# Substitutions in a minibinder against holo-[acyl-carrier-protein] synthase

The target is holo-[acyl-carrier-protein] synthase from Chloroflexus aurantiacus, an enzyme that attaches the phosphopantetheine arm to acyl carrier protein.

Target sequence: MLYHGVDLVEVARIRHAVVRYGQRFVQRVYTATEQADCLAGSGDVRYEALAARWAAKEACAKALGIGLRGLGALAVADRPRAGFHEIEVVRDNDGRPVLRLSGFAAEQAAALGICALAVSLSHTDELALASVVAWAG

The site is a sheet of strands bordered by loops, and the binder lays two helices across it.

Starting binder, 72 residues: SDPDEAKRKRQIRLLIRKLEEMIKILYSLFKFALKAAKDKGDDAEVAQVEKNYRDGYSSFKSLIKKDEKLIQ

In silico complex, binder last:
């Protein structure tokens, strides 16, 4: 079976969330590894990199057919939801983005029989894009 | 300014290139999924794999079209 997801996020939306909610937002959405990977050499936060990882979590959730737990949203959930940390963007030895799944996200991927999972991240100064394709043999 | 506009267009073209690369990956996985379904003789799975490919291809092409408008 073939699965796919894509998400496009405005970098300003992520910047505004960090400015408004500070470390509560950052720690809820991003793992320590993701936070470290989103720092420039100067130590400044790369908001386009945070936005790309947000888009990756959304795209992966779409590919798995599940939701993500919101940041205080009171929307009625009518399907299972994963935590943001359960869909983690890490780097392989070549520096390429790779998805690392845990918790309910990992259980769903296993239930679907997913054996190949690819993610692509890219951005402009204003937009971040993530796309996910998966295959279950 | 012209340099800022050139940078923006270059960045958007990189987004388009990334979407095109993902379409190639989608097609490669489609070929594997389609062959596996056909080898099992599962006509329902063949139809579902084809539908999922069309849906994914359309999603990526829609974003490419949106991004192309940003550089026109």
């Amino acid at each position: 079976m073939l699965y796919h997801g894509v998400d496009l996020v405005e970098v300003a939306r992520i910047r505004h969330a960090v400015v408004r909610y500070g470390q509560r937002f950052v720690q809820r959405v991003y793992t320590a590894t993701e936070q470290a990977d989103c720092l420039a050499g100067s130590g400044d936060v790369r908001y386009e990199a945070l936005a790309a990882r947000w888009a990756a979590k959304e795209a992966c959730a779409k590919a798995l057919g599940i939701g993500l737990r919101g940041l205080g949203a009171l929307a009625v959930a009518d399907r299972p939801r994963a935590g943001f940390h359960e869909i983690e963007v890490v780097r392989d030895n070549d520096g390429r983005p790779v998805l690392r799944l845990s918790g309910f996200a990992a259980e769903q991927a296993a239930a679907l029989g997913i054996c190949a999972l690819a993610v692509s991240l890219s951005h402009t100064d204003e937009l971040a894009l993530a796309s996910v394709v998966a295959w279950a043999g | 300014s012209d340099p800022d506009e050139a940078k923006r267009k270059r960045q958007i073209r990189l987004l388009i290139r990334k979407l095109e690369e993902m379409i190639k990956i989608l097609y490669s996985l489609f070929k594997f999924a389609l062959k596996a379904a056909k080898d099992k003789g599962d006509d329902a799975e063949v139809a579902q794999v084809e539908k999922n490919y069309r849906d994914g291809y359309s999603s990526f092409k829609s974003l490419i079209k949106k991004d192309e408008k940003l550089i026109q």

The target's strands present nonpolar side chains, including L2, V6, L8, L129, V133 and W135, alongside serines S120, S122 and S131. A target loop adds T124 and the acidic D125 and E126.

All structures and binding changes here are computed, not measured. Each candidate is compared with the parent, the best design so far. Every substitution is in the binder, and target residues are identified as such.

## Candidate 1: Q11M

Problem: Q11, in helix 1, rests against target T124 and hydrogen-bonds to the backbone and side chain of target D125. Does Q11M disrupt the binder's association with the target?

Solution: Yes, predicted association is disrupted, and the binder can no longer be placed reliably. Methionine lacks glutamine's amide, so the loss of those hydrogen bonds is the likely cause. The parent stays.

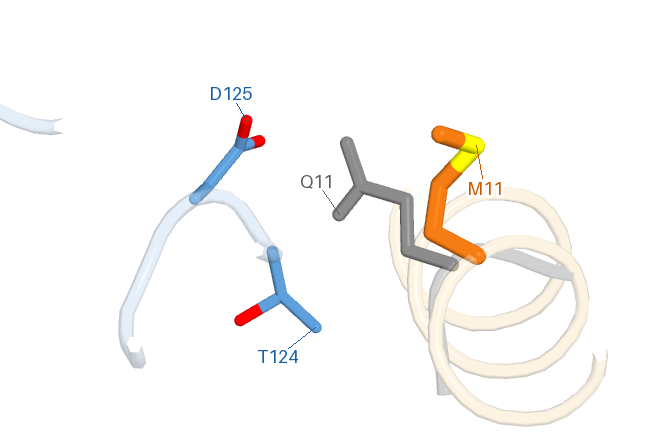
Q11M laid onto the parent's pose near target T124 and D125, with the old side chain gray, the new one orange and target residues blue. Only one of the repeated predictions is pictured each time, with dashes for its possible hydrogen bonds; the text goes by what most predictions agree on, which may be fewer bonds.

## Candidate 2: L14R

Problem: L14, in helix 1, has no lasting contact with the target. How does L14R affect recognition?

Solution: Predicted recognition improves greatly, and L14R is carried forward. R14 has no steady partner either, but binder L15, M22 and L26 gain contacts with target L127, L129 and H4, respectively, while a few others lapse. Arginine may suit an exposed position near the acidic loop better than leucine does, though the contacts do not establish this.

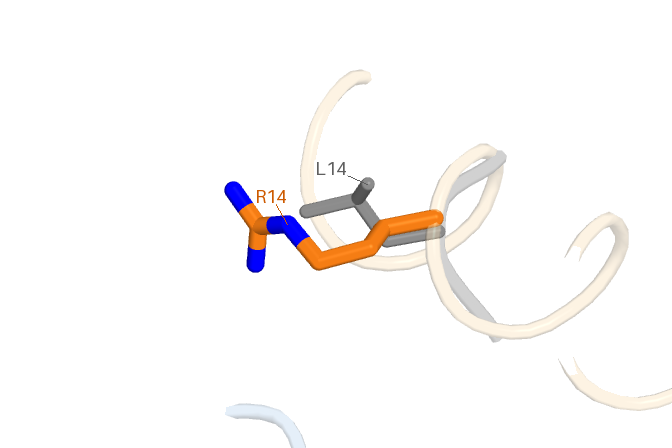
L14R, with the old binder laid onto the new pose and no target residue close enough to draw.

## Candidate 3: I64V

Problem: I64, in helix 2, makes no consistent target contact. Would I64V tighten or loosen the grip on the target?

Solution: Loosen it, the model predicts, so I64 stays. Valine also sits clear of the target, and the mixed contact changes along helix 1 offer no clear explanation. The smaller side chain may support the binder's own fold less well.

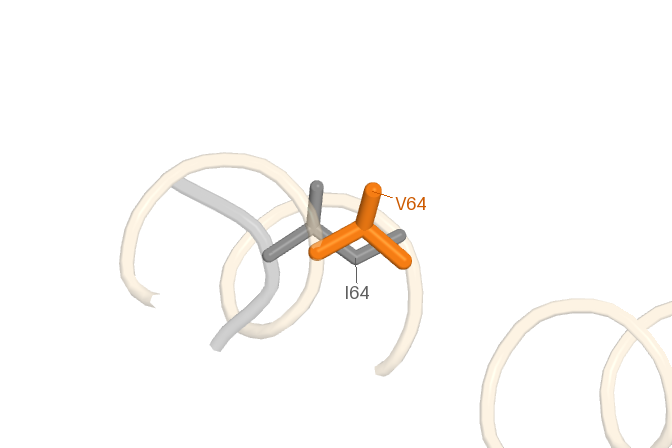
I64V, with no target residue near enough to show.

## Candidate 4: L70Y

Problem: L70, near the end of helix 2, just grazes target L127. Does L70Y disrupt association?

Solution: Yes, predicted association is severely disrupted, and the parent stands. Tyrosine lies against target L127 and hydrogen-bonds to target E10, gains that do not explain the result. Accommodating a large ring and removing water from a carboxylate may cost more than these contacts return.

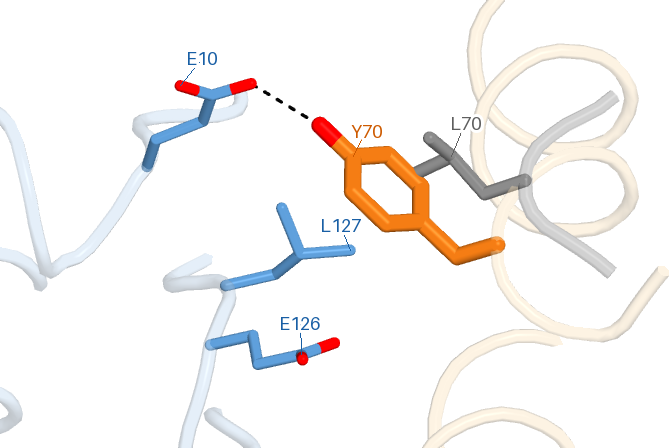
L70Y beside target E10, E126 and L127.

## Candidate 5: Q11R

Problem: In this parent, Q11 touches target T124 and D125 and hydrogen-bonds to the latter's backbone. What does Q11R do to recognition?

Solution: Predicted recognition suffers badly, with no dependable binding arrangement, so Q11 stays. A positive charge might seem well matched to an aspartate, but arginine probably cannot reproduce glutamine's fit against the loop backbone.

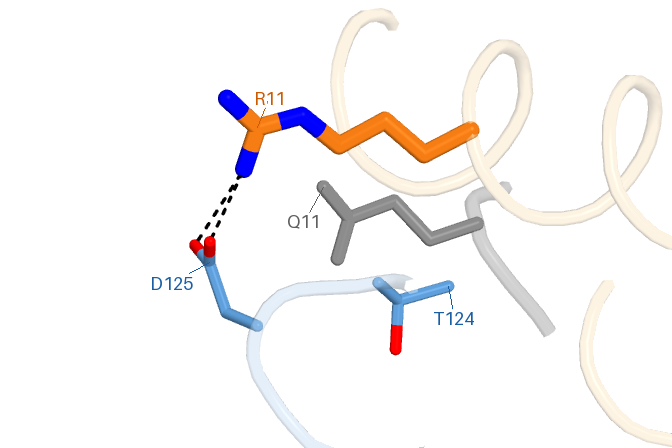
Q11R beside target T124 and D125.

## Candidate 6: R8K

Problem: R8, in helix 1, lies against target E126 and forms a salt bridge with it. Would R8K tighten or loosen the grip?

Solution: The modelled grip loosens sharply, and R8 is retained. Lysine only brushes target E126, and several contacts farther along the helix disappear. Since the charge is unchanged, arginine's longer reach and broad hydrogen-bonding group probably make the difference.

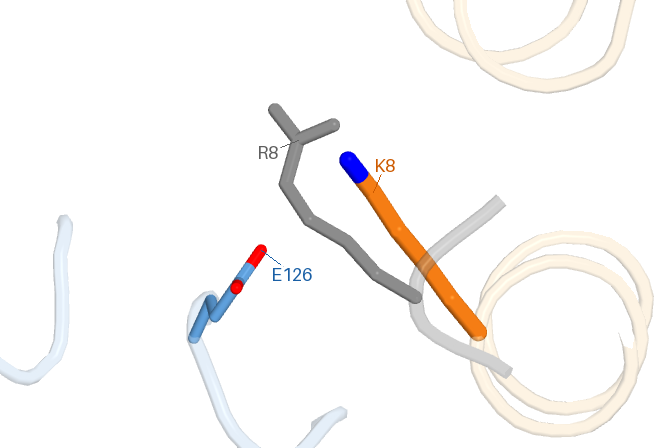
R8K next to target E126.

## Candidate 7: G56N

Problem: G56, in helix 2, lightly touches target H4. Does G56N disrupt association?

Solution: Yes, computed association is heavily disrupted, and no trustworthy pose emerges. Glycine probably lets the helix approach the target strand closely, leaving no room for asparagine's side chain. The parent is unchanged.

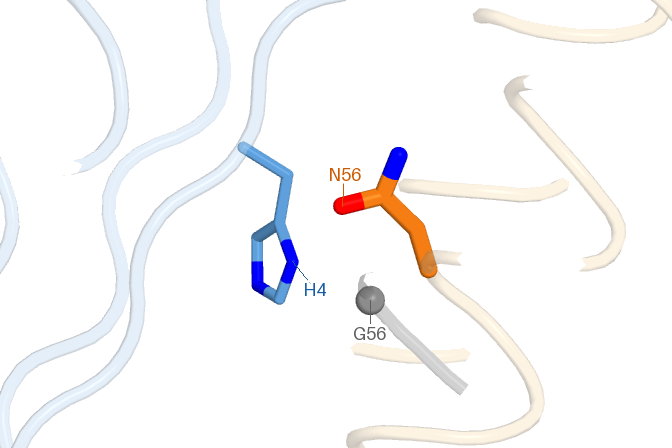
G56N next to target H4.

## Candidate 8: F32W

Problem: F32, in helix 1, sits against target W135. What is the effect of F32W on how well the binder recognises the target?

Solution: Predicted recognition suffers greatly, so F32 stays. Tryptophan still meets target W135, but binder A33 loses its contact with that residue, and binder M22 parts from target L129. The larger ring may push the helix out of its preferred position.

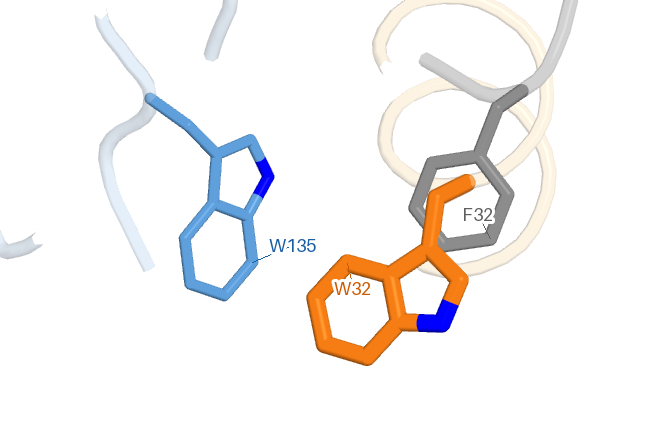
F32W beside target W135.

## Candidate 9: I25V

Problem: I25, in helix 1, has no persistent target contact in this parent. Would I25V tighten or loosen the grip?

Solution: Tighten it, by prediction, and I25V joins the parent. Valine makes no steady contact either, but binder Q11 regains its hydrogen bond to the side chain of target D125. Trimming the side chain may let the helix settle better, although the link is indirect.

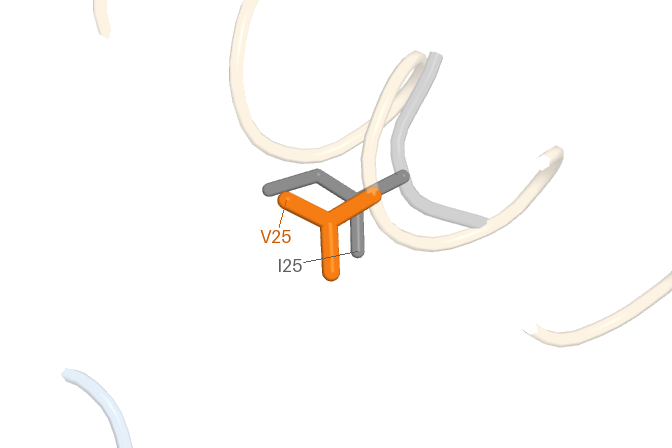
I25V, with no target residue within drawing distance.

## Candidate 10: M22Q

Problem: M22, midway along helix 1, rests on target L129 and S131. Does M22Q disrupt association?

Solution: Yes, modelled association is disrupted, and M22 remains. Glutamine touches target S120 and S131 and hydrogen-bonds to the latter's backbone and side chain, but it leaves target L129. Binder R8 and Q11 also lose some packing against the acidic loop. The new bonds probably fail to repay the cost of burying an amide on a partly nonpolar surface.

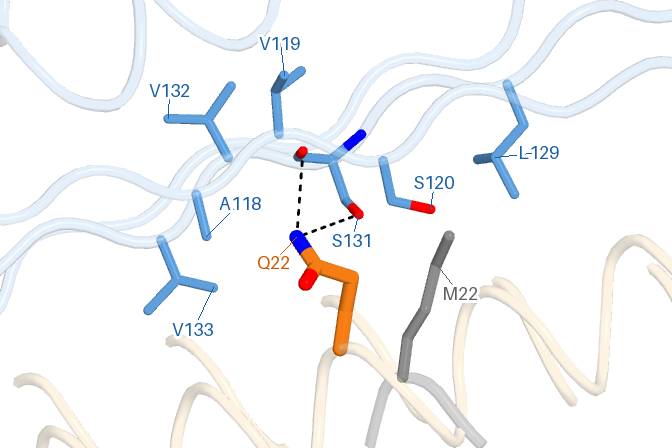
M22Q among target A118, V119, S120, L129, S131, V132 and V133.

## Candidate 11: Q11N

Problem: Q11 now contacts target T124 and D125, hydrogen-bonding to the aspartate's backbone and side chain. How does recognition respond to Q11N?

Solution: Predicted recognition suffers severely, and the binder's placement becomes uncertain. Asparagine keeps the amide but is one carbon shorter, which suggests that reach matters as well as chemistry. The parent keeps Q11.

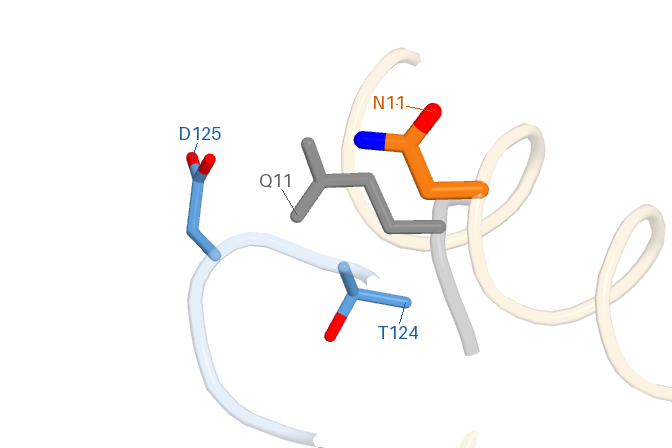
Q11N near target T124 and D125.

## Candidate 12: D67L

Problem: D67, in helix 2, makes only glancing contact with target L8 and L127. Would D67L tighten or loosen the grip?

Solution: The predicted grip tightens, and D67L is carried forward. Leucine touches the same pair just as lightly. Elsewhere, binder M22 gains target A118 and S120, binder L15 trades target L127 for H123, and binder R8 and Q11 lose some loop packing. Removing a negative charge from beside two leucines is a plausible benefit even without close packing.

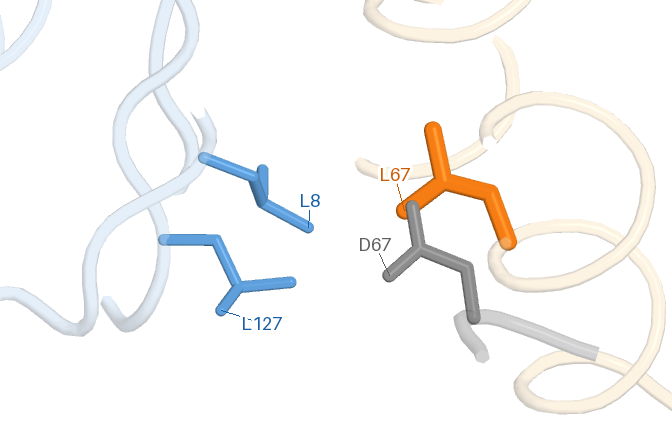
D67L beside target L8 and L127.

## Candidate 13: Q11Y

Problem: Q11 still lies against target T124 and holds target D125 through hydrogen bonds. Does Q11Y disrupt association?

Solution: Yes, association is predicted to weaken, so Q11 stays. Tyrosine keeps the contact with target T124 but makes no hydrogen bond to D125, which also loses its salt bridge with binder K7. Packing alone apparently cannot replace these polar links.

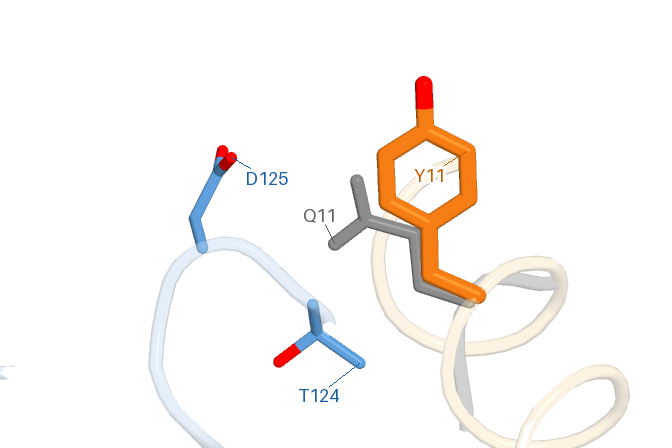
Q11Y alongside target T124 and D125.

## Candidate 14: L29A

Problem: L29, in helix 1, contacts target V133, A134 and W135. What does L29A mean for recognition?

Solution: Predicted recognition improves, and this candidate becomes the parent. Alanine touches only target W135, but binder M22, V25 and F32 gain contacts with target V119, V133 and G137, respectively. Leucine's branched shape may have kept these neighbours from settling onto the target.

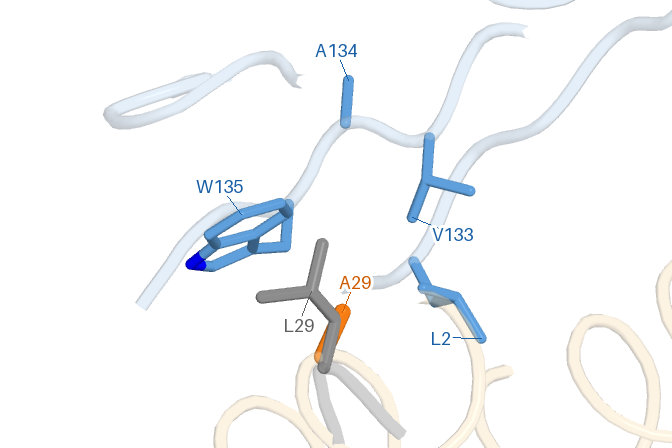
L29A among target L2, V133, A134 and W135.

## Candidate 15: F30Y

Problem: F30, in helix 1, leans on target L2. Would F30Y tighten or loosen the grip?

Solution: Neither, likely: predicted binding is about the same, and the parent stands. Tyrosine only skims target L2, suggesting that the position tolerates both an added hydroxyl and a lighter contact.

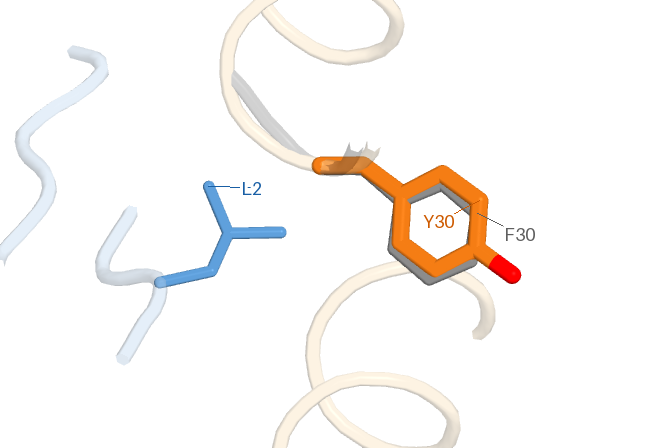
F30Y next to target L2.

## Candidate 16: F60Y

Problem: F60, in helix 2, covers target V6, S131 and V133. Does F60Y disrupt association?

Solution: Yes, predicted association is disrupted, so F60 is retained. Tyrosine adds a hydrogen bond to target S131 but loses target V133, while binder M22 loses target A118, V119 and V132. The hydroxyl probably disturbs the packing at the centre of the interface more than its bond helps.

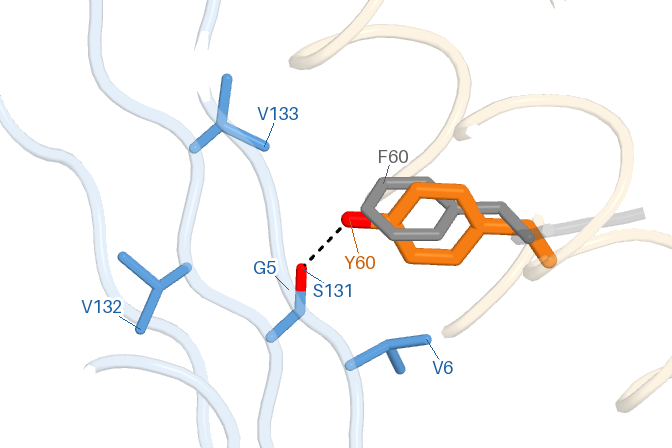
F60Y among target G5, V6, S131, V132 and V133.

## Candidate 17: E45R

Problem: E45, in helix 2, touches target M1 and hydrogen-bonds to its backbone. How does E45R affect recognition?

Solution: Predicted recognition looks essentially the same, and E45 stays. Arginine still touches target M1 but bonds instead to the backbone of target G137, as binder K40 now does too. One polar attachment at the target's chain ends seems to compensate for another.

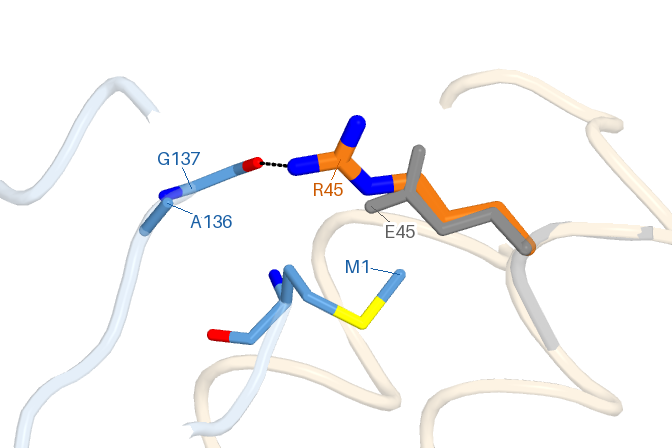
E45R near target M1, A136 and G137.

## Candidate 18: A29M

Problem: A29, in helix 1, touches target W135. Would A29M tighten or loosen the grip?

Solution: Probably neither, as computed binding is about level, and A29 remains. Methionine spreads over target A116 to A118 and V133 to W135, yet binder V25 and F32 lose target V133 and G137, respectively. The flexible chain appears to fit, with its gains offset by its neighbours' losses.

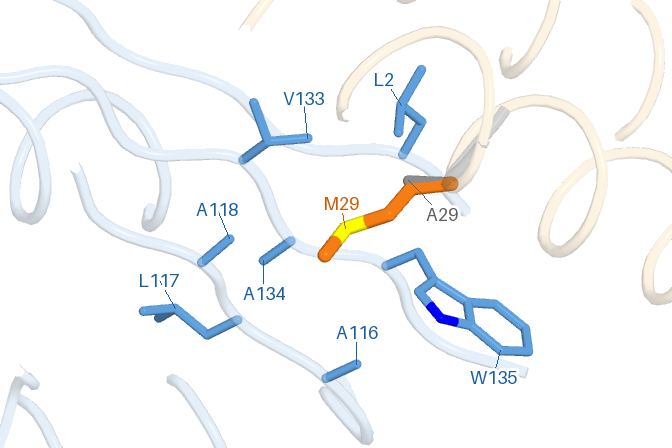
A29M among target L2, A116, L117, A118, V133, A134 and W135.

## L14R+I25V+L29A+D67L

The best design overall is candidate 14, which carries L14R+I25V+L29A+D67L. It is predicted to bind far better than the start, and its interface is modelled with confidence.

Final sequence: SDPDEAKRKRQIRRLIRKLEEMIKVLYSAFKFALKAAKDKGDDAEVAQVEKNYRDGYSSFKSLIKKLEKLIQ

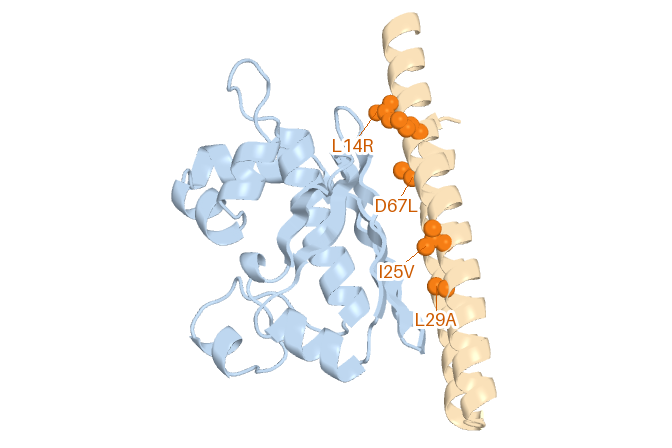
The whole final complex, with the target pale blue, the binder pale orange and the side chains that differ from the start as orange spheres.

## What this target wants from a binder

At the acidic loop, the predictions favor precise polar contacts. Binder Q11 hydrogen-bonds to target D125, supported by a salt bridge from binder K7, and methionine, arginine, asparagine and tyrosine all fall short of glutamine. Arginine is preferred to lysine at binder position 8, although its salt bridge is not among the final contacts. Arginine also beats leucine at binder position 14, where it reaches the backbone of target H123 in the final complex.

Across the sheet, the predictions favor nonpolar side chains that fit without crowding. Binder M22 and F60 cover the centre, flanked by L15, L19, L26 and L63, whose roles are inferred from contacts alone. The binder does better with glycine at position 56 beside target H4, phenylalanine at 32 against target W135, valine at 25, and alanine or methionine rather than leucine at 29. Leucine is favored over aspartate at binder position 67, and isoleucine over valine at 64, despite little or no target contact. Binder positions 30 and 45 tolerate the alternatives tried.

The predictions argue against adding bulk at binder positions 32, 56 and 70, adding polar groups at 22 and 60, and assuming that a conservative substitution is harmless. Extra contacts are no guarantee either: L70Y, M22Q and F60Y each add hydrogen bonding to the target, and each is predicted to bind less well.